# Reading a minibinder's interface with a colicin

The target is a colicin from Pseudomonadota, or possibly one domain of it: MRTLPDWLVLCVWHALIGEIYPAIRAIALSLSDDRKLFICYYLDRHPKEFDWDSLEVVATNISASIGKEKISYIDIECKFSMGPIGSLDCFGGFAYCRRQYDLWAQMRQMKLSLKSPAECEYRFCRLLQRNQPAP

The starting design is a 67-residue minibinder: MSAEQRRVAAAAYVRWLASGGRPVEVTHDNIRVHAGLDEDTGLLKIIVAFKPEDGRRRIETYDLPLN

The site combines a helix with a neighbouring strand. The target's helix offers acidic Glu49, Asp53 and Glu56 around Trp52, followed by the smaller Ala59, Thr60, Ser63 and Ala64. Its strand runs from Ile74 through Asp75 and Ile76 to Glu77, with Tyr73 and Phe38 nearby.

The binder's fourth strand pairs with that strand through backbone hydrogen bonds from Arg57 and Ile59, while its second and third strands lie against the helix. All structures and binding outcomes here come from computation, not measurement. Each mutant is built on the working design, the best binder up to that point.

## Along the target's helix

The first mutant changes valine 14 to alanine and lysine 45 to arginine. Against the target, it is predicted to perform better than the starting design. Position 14, in the binder's helix, makes no lasting contact either way. On the third strand, Lys45 simply rests against the target's Ala64, whereas Arg45 also hydrogen bonds to the backbone of Ser63 and Ala64. Arginine's hydrogen-bond donors suit the exposed carbonyls at a helix end, a plausible source of the gain, though neither mutation is tested alone. Both enter the working design.

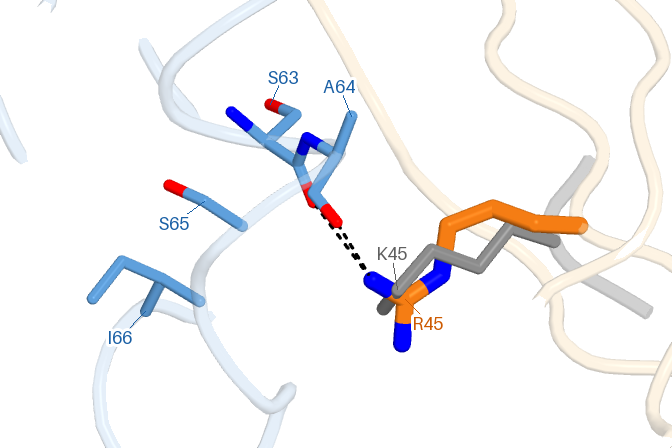
Lysine 45 to arginine beside the target's Ser63, Ala64, Ser65 and Ile66, with the old side chain gray, the new one orange and target residues blue. Each close-up shows one of several predicted models, with close polar atoms joined by dashes; the description keeps to bonds found in a majority of the models.

Next, isoleucine 47 becomes arginine. Judged against the working design, this mutant's predicted hold is looser. Ile47, also on the third strand, nestles against the target's Thr60, Ser63 and Ala64, and the mutant has no reliable placement. That small, uncharged patch probably suits a compact hydrophobic side chain better than a long, charged one, so isoleucine stays.

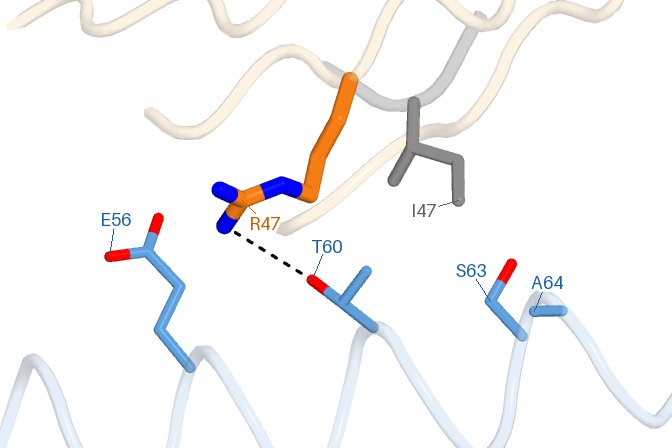
Isoleucine 47 to arginine, with the target's Glu56, Thr60, Ser63 and Ala64.

## Facing the acidic residues

Arginine 57 to tyrosine is worth a look, because it sharply impairs predicted binding. From the fourth strand, Arg57 forms salt bridges with the target's Glu49, Asp53 and Glu56 while lying against Trp52 and Ile76. The mutant's position on the target is uncertain, but tyrosine has no positive charge to offer the acids, which likely matters. The working design keeps arginine.

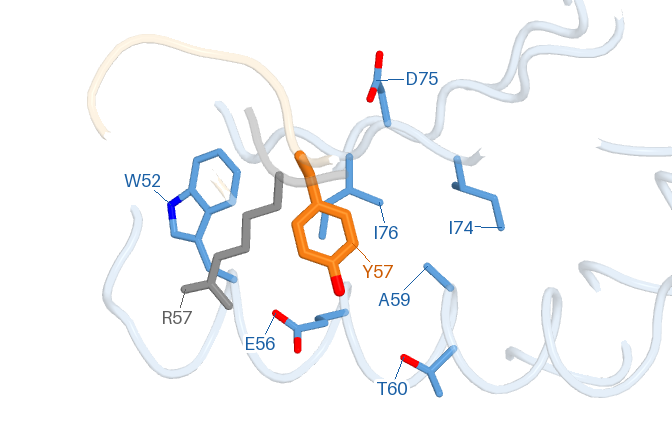
Arginine 57 to tyrosine, laid onto the earlier design's pose, near the target's Trp52, Glu56 and Ile76.

Another mutant combines arginine 57 to glycine with glutamate 60 to lysine. Versus the working design, it is predicted to be a far weaker binder, and it is dropped. No dependable bound arrangement emerges. The binder's Glu60, farther along the same strand, only grazes the target's Tyr73, so suspicion falls on glycine, which removes Arg57's whole side chain and tends to destabilize strands. The pair cannot settle the blame.

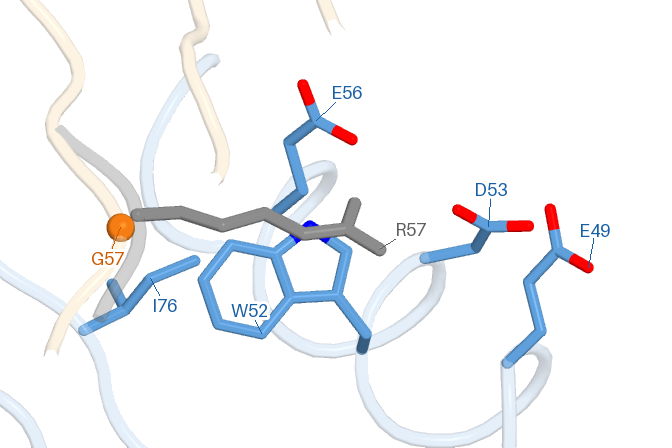
Arginine 57 to glycine, with the target's Glu49, Trp52, Asp53, Glu56 and Ile76.

Arginine 32 to glutamate comes together with arginine 56 to tyrosine. In the prediction, this form performs far worse than the working design and is set aside. Arg32, on the second strand, pairs with the target's Asp53 and Glu56, while Arg56, on the fourth, pairs with Glu77 and leans on Phe38. The mutant cannot be placed with confidence. Putting an acid opposite acids could hurt, as could removing Glu77's charged partner.

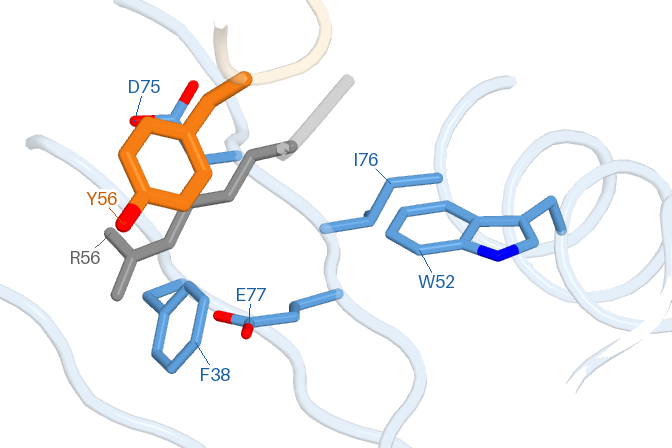
Arginine 56 to tyrosine, laid onto the earlier design's pose, near the target's Phe38, Asp75 and Glu77.

## The binder's helix and adjoining loop

With alanine 11 changed to methionine, the modelled hold is neither firmer nor looser than the working design's. Neither side chain makes a lasting contact from this spot in the binder's helix, so the extra hydrophobic bulk apparently has nothing on the target to engage. Alanine stays.

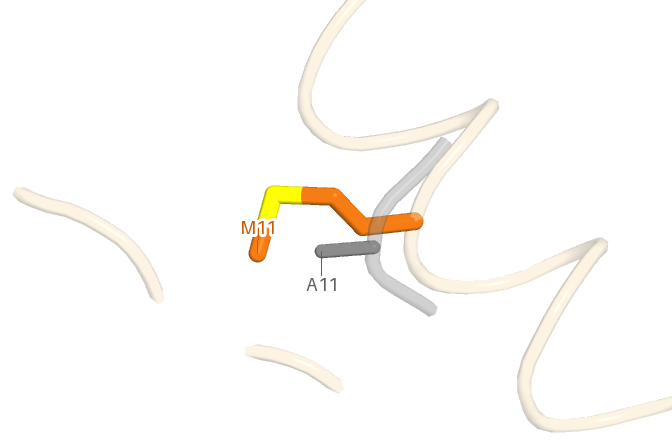
Alanine 11 to methionine, with no target residue close enough to draw.

Arginine 15 to glutamate leaves predicted binding about where it was and is not adopted. This helix position has no stable contact before or after, though elsewhere the binder's Arg45 stops resting on the target's Ala64. Reversing a charge seems tolerable when it sits away from the acidic site.

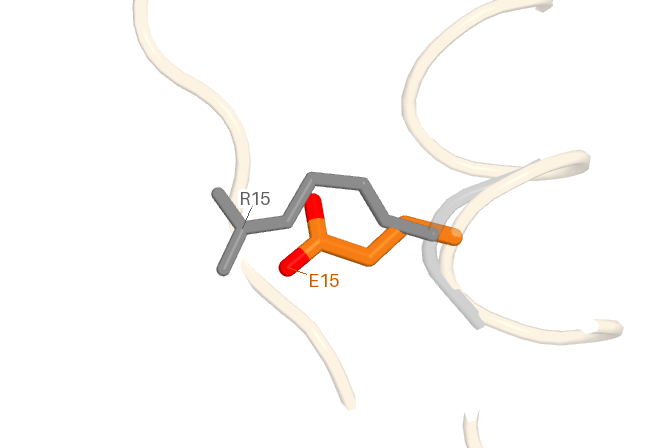
Arginine 15 to glutamate, with no target residue near enough to show.

Serine 19 to asparagine, in the helix, is paired with glycine 21 to arginine, in the following loop. Versus the working design, this is probably the stronger binder, and both mutations are carried forward. The contacts don't explain why. Neither position engages the target, and the only change, the binder's Asp54 approaching the target's Asp75, brings like charges together.

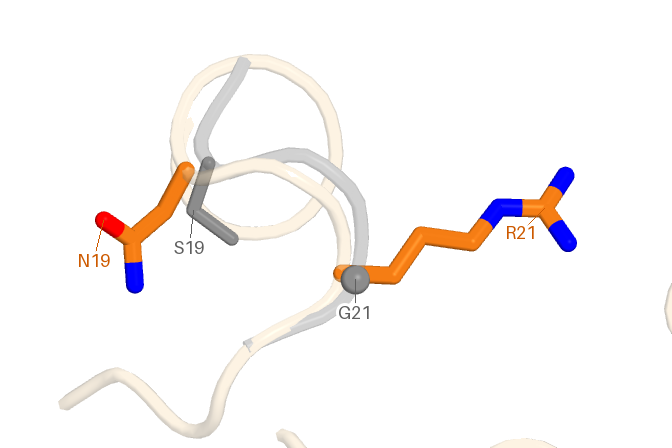
Serine 19 to asparagine and glycine 21 to arginine, with no target residue within drawing range.

## Across the binder's sheet

The next mutant takes arginine 58 to phenylalanine and glutamate 60 to glutamine. Against the target, it is expected to perform far worse than the working design, which stays unchanged. Arg58, on the fourth strand, lies against the target's Tyr73 and forms a salt bridge with Asp75, while the binder's Glu60 merely brushes Tyr73. The mutant finds no convincing placement. Phenylalanine could suit an aromatic neighbour but cannot pair with aspartate, a possible reason, although glutamine may contribute.

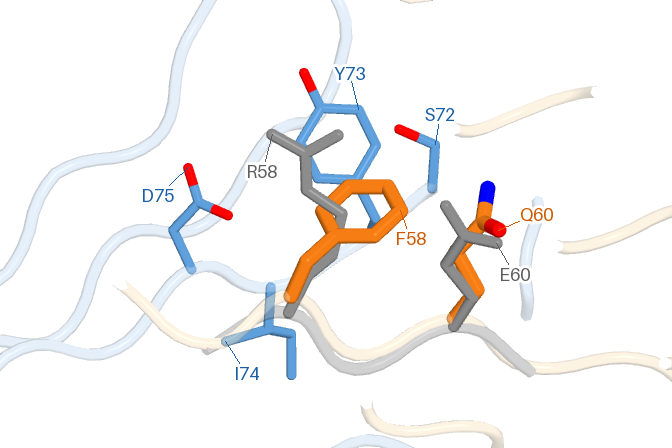
Arginine 58 to phenylalanine and glutamate 60 to glutamine, with the target's Ser72, Tyr73, Ile74 and Asp75.

Isoleucine 47 to tryptophan is tried with arginine 56 to tyrosine. Judged against the working design, the computed hold is much looser, and neither is kept. Trp47 still covers the target's Thr60 and Ala64, and hydrogen bonds to Ser63 and the Thr60 backbone. Tyr56 lies against Phe38, Asp75 and Glu77 but loses the salt bridge to Glu77. Elsewhere, the binder's Arg57 parts from Glu49, and Arg32 no longer presses against Glu56. The new contacts apparently cannot offset these losses, whichever mutation is responsible.

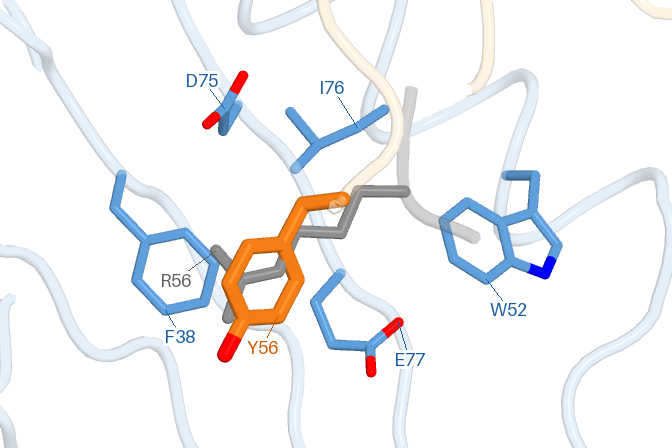
Arginine 56 to tyrosine, with the target's Phe38, Trp52, Asp75, Ile76 and Glu77.

Asparagine 30 to aspartate with glycine 36 to phenylalanine deserves a look, because it greatly improves predicted binding. Loop position 30 stays clear of the target. On the second strand, Gly36 has no lasting contact, but Phe36 reaches the target's Ala64. The binder's Arg45 adds a hydrogen bond to the Ile66 backbone, Arg56 trades its Phe38 contact for a salt bridge with Asp75, and Asp54 moves away from that acid. The ring may bury exposed surface and steady the strand, though its share is not isolated. Both mutations join the working design.

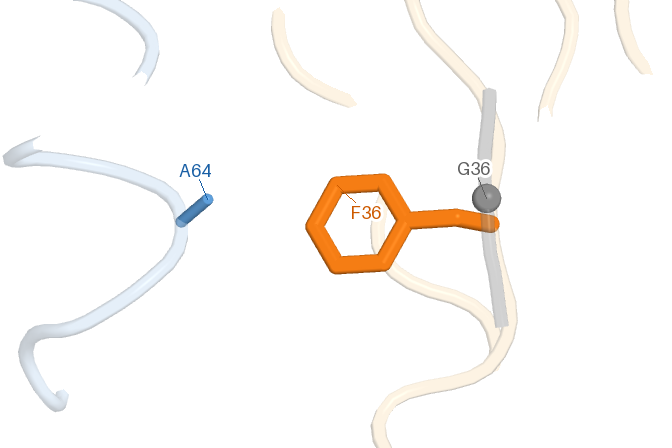
Glycine 36 to phenylalanine beside the target's Ala64.

## Around the paired strands

Arginine 57 to histidine is combined with arginine 58 to asparagine. Versus the working design, this is probably a much weaker binder, and it goes no further. Its placement is unreliable. Both replacements are shorter and largely uncharged, so they are unlikely to maintain the salt bridges to the target's helix and Asp75.

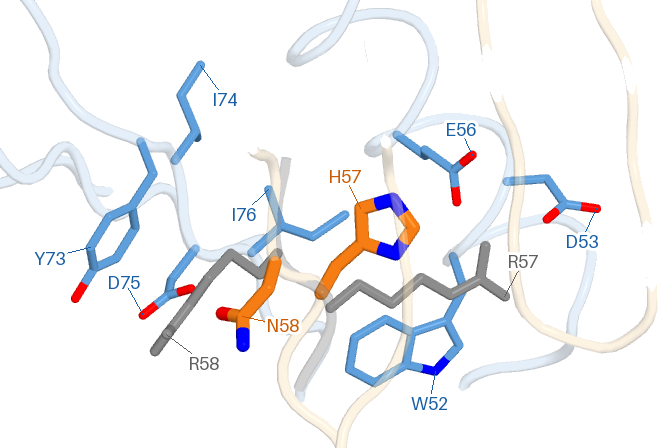
Arginine 57 to histidine and arginine 58 to asparagine, laid onto the earlier design's pose, near the target's Asp53, Glu56, Tyr73 and Asp75.

With proline 52 changed to leucine, the binder is predicted to perform better than the working design, and the mutation is kept. At the end of the third strand, Pro52 has no lasting contact, and Leu52 only skims the target's Asp75. The binder's Arg56, however, leaves Asp75 to settle against Phe38 and Glu77, and Arg58 gains a hydrogen bond to Tyr73. Removing proline's backbone constraint may let the neighbouring strand sit more comfortably.

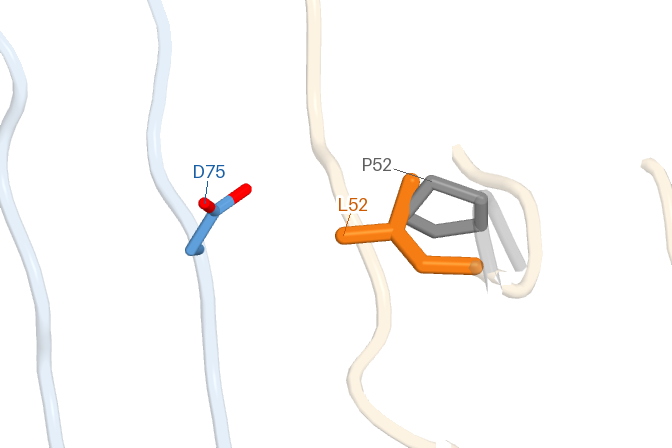
Proline 52 to leucine beside the target's Asp75.

Glycine 55 and arginine 56 both become lysine. Judged against the working design, the predicted hold is looser, so neither is retained. Position 55, on the fourth strand, only grazes the target's Trp52 either way. Lys56 preserves the salt bridge with Glu77 but misses Phe38, and the binder's Arg58 loses its hydrogen bond to Tyr73. Arginine's flat tip may fit better here, or losing glycine's flexibility may be the cost.

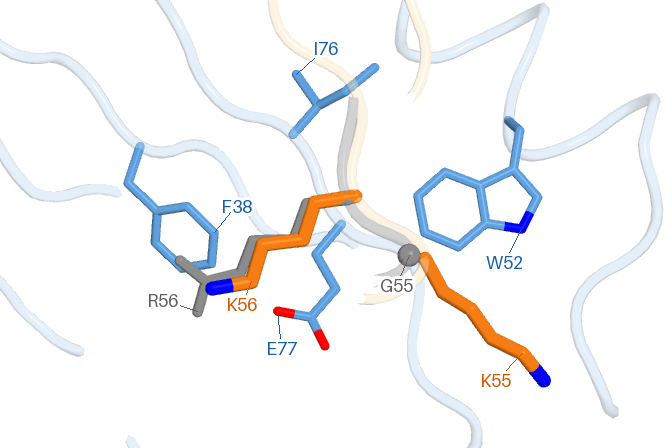
Glycine 55 to lysine and arginine 56 to lysine, with the target's Phe38, Trp52, Ile76 and Glu77.

Arginine 58 to lysine, on its own, severely impairs predicted binding and is left behind. Lys58 still touches the target's Tyr73 but loses the hydrogen bond to it and the salt bridge with Asp75. The binder's Arg56 also lets go of Phe38 and its salt bridge with Glu77. Since the charge is unchanged, arginine's reach and broad hydrogen-bonding tip seem to be what count.

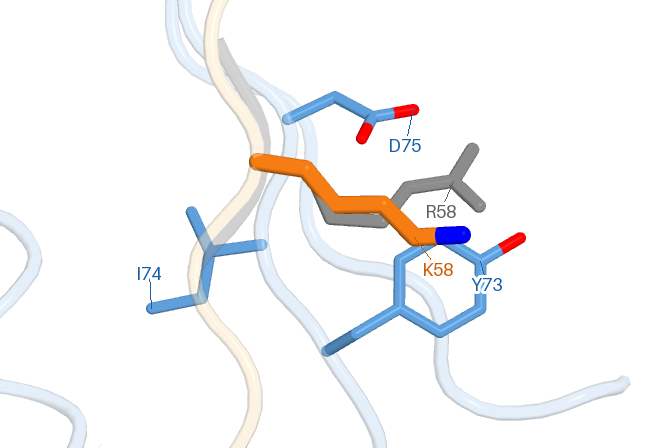
Arginine 58 to lysine, with the target's Tyr73, Ile74 and Asp75.

Arginine 57 to tyrosine returns, now on the updated working design. It is predicted to be by far the weaker binder, so arginine stays. This time the contacts can be read: Tyr57 keeps the packing against the target's Trp52 and Ile76 and the backbone bond to Ile76, but the salt bridges with Glu49, Asp53 and Glu56 vanish. The binder's Arg58 also loses its hydrogen bond to Tyr73. Packing and strand pairing appear insufficient without the charge.

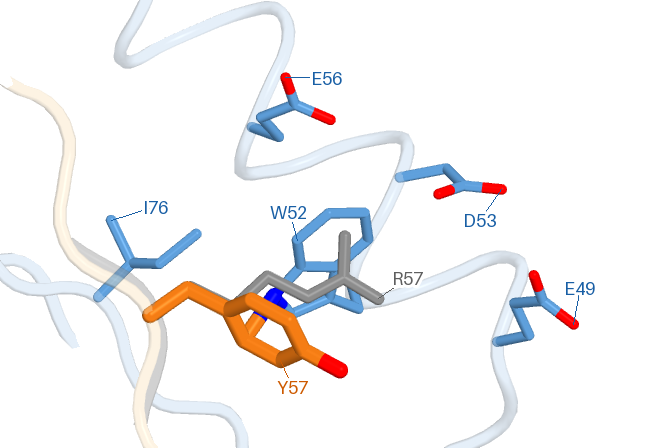
Arginine 57 to tyrosine, with the target's Glu49, Trp52, Asp53, Glu56 and Ile76.

## What this target wants

The best design overall is the working design completed by leucine 52: MSAEQRRVAAAAYARWLANGRRPVEVTHDDIRVHAFLDEDTGLLRIIVAFKLEDGRRRIETYDLPLN

It also carries Ala14, Asn19, Arg21, Asp30, Phe36 and Arg45. It is predicted to bind far better than the start, with a confidently modelled interface.

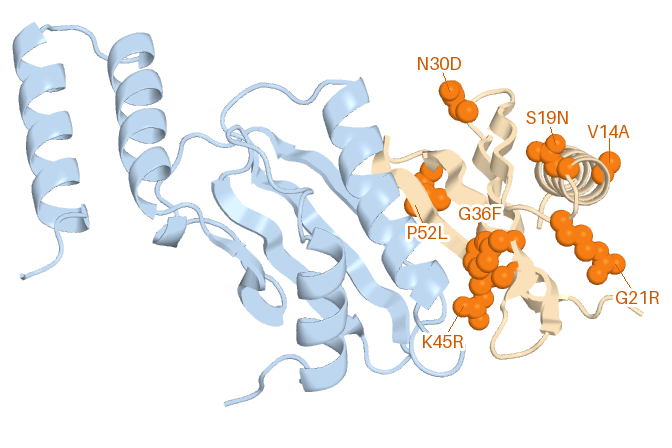
The final complex, with the target pale blue, the binder pale orange and side chains that differ from the start as orange spheres.

The predictions favor a binder strand paired with the target's Ile74 and Ile76 and lined with arginines. The evidence is clearest for Arg57, facing Glu49, Asp53 and Glu56, and for Arg58, spanning Tyr73 and Asp75, where even lysine falls short. Arg32 and Arg56 also meet target acids and look worth keeping, though each is changed only alongside another mutation.

Along the target's helix, the predictions favor compact hydrophobic Ile47 over Thr60, Ser63 and Ala64, backed by the binder's untested His34, Ala49 and Ile59. At the helix end, the favored designs put aromatic Phe36 on Ala64 and Arg45 against the backbone, each introduced as part of a pair. Leucine is preferred to proline at binder position 52. The changes to avoid are those that neutralize or reverse the charges facing the acids, or put a long, charged side chain at position 47.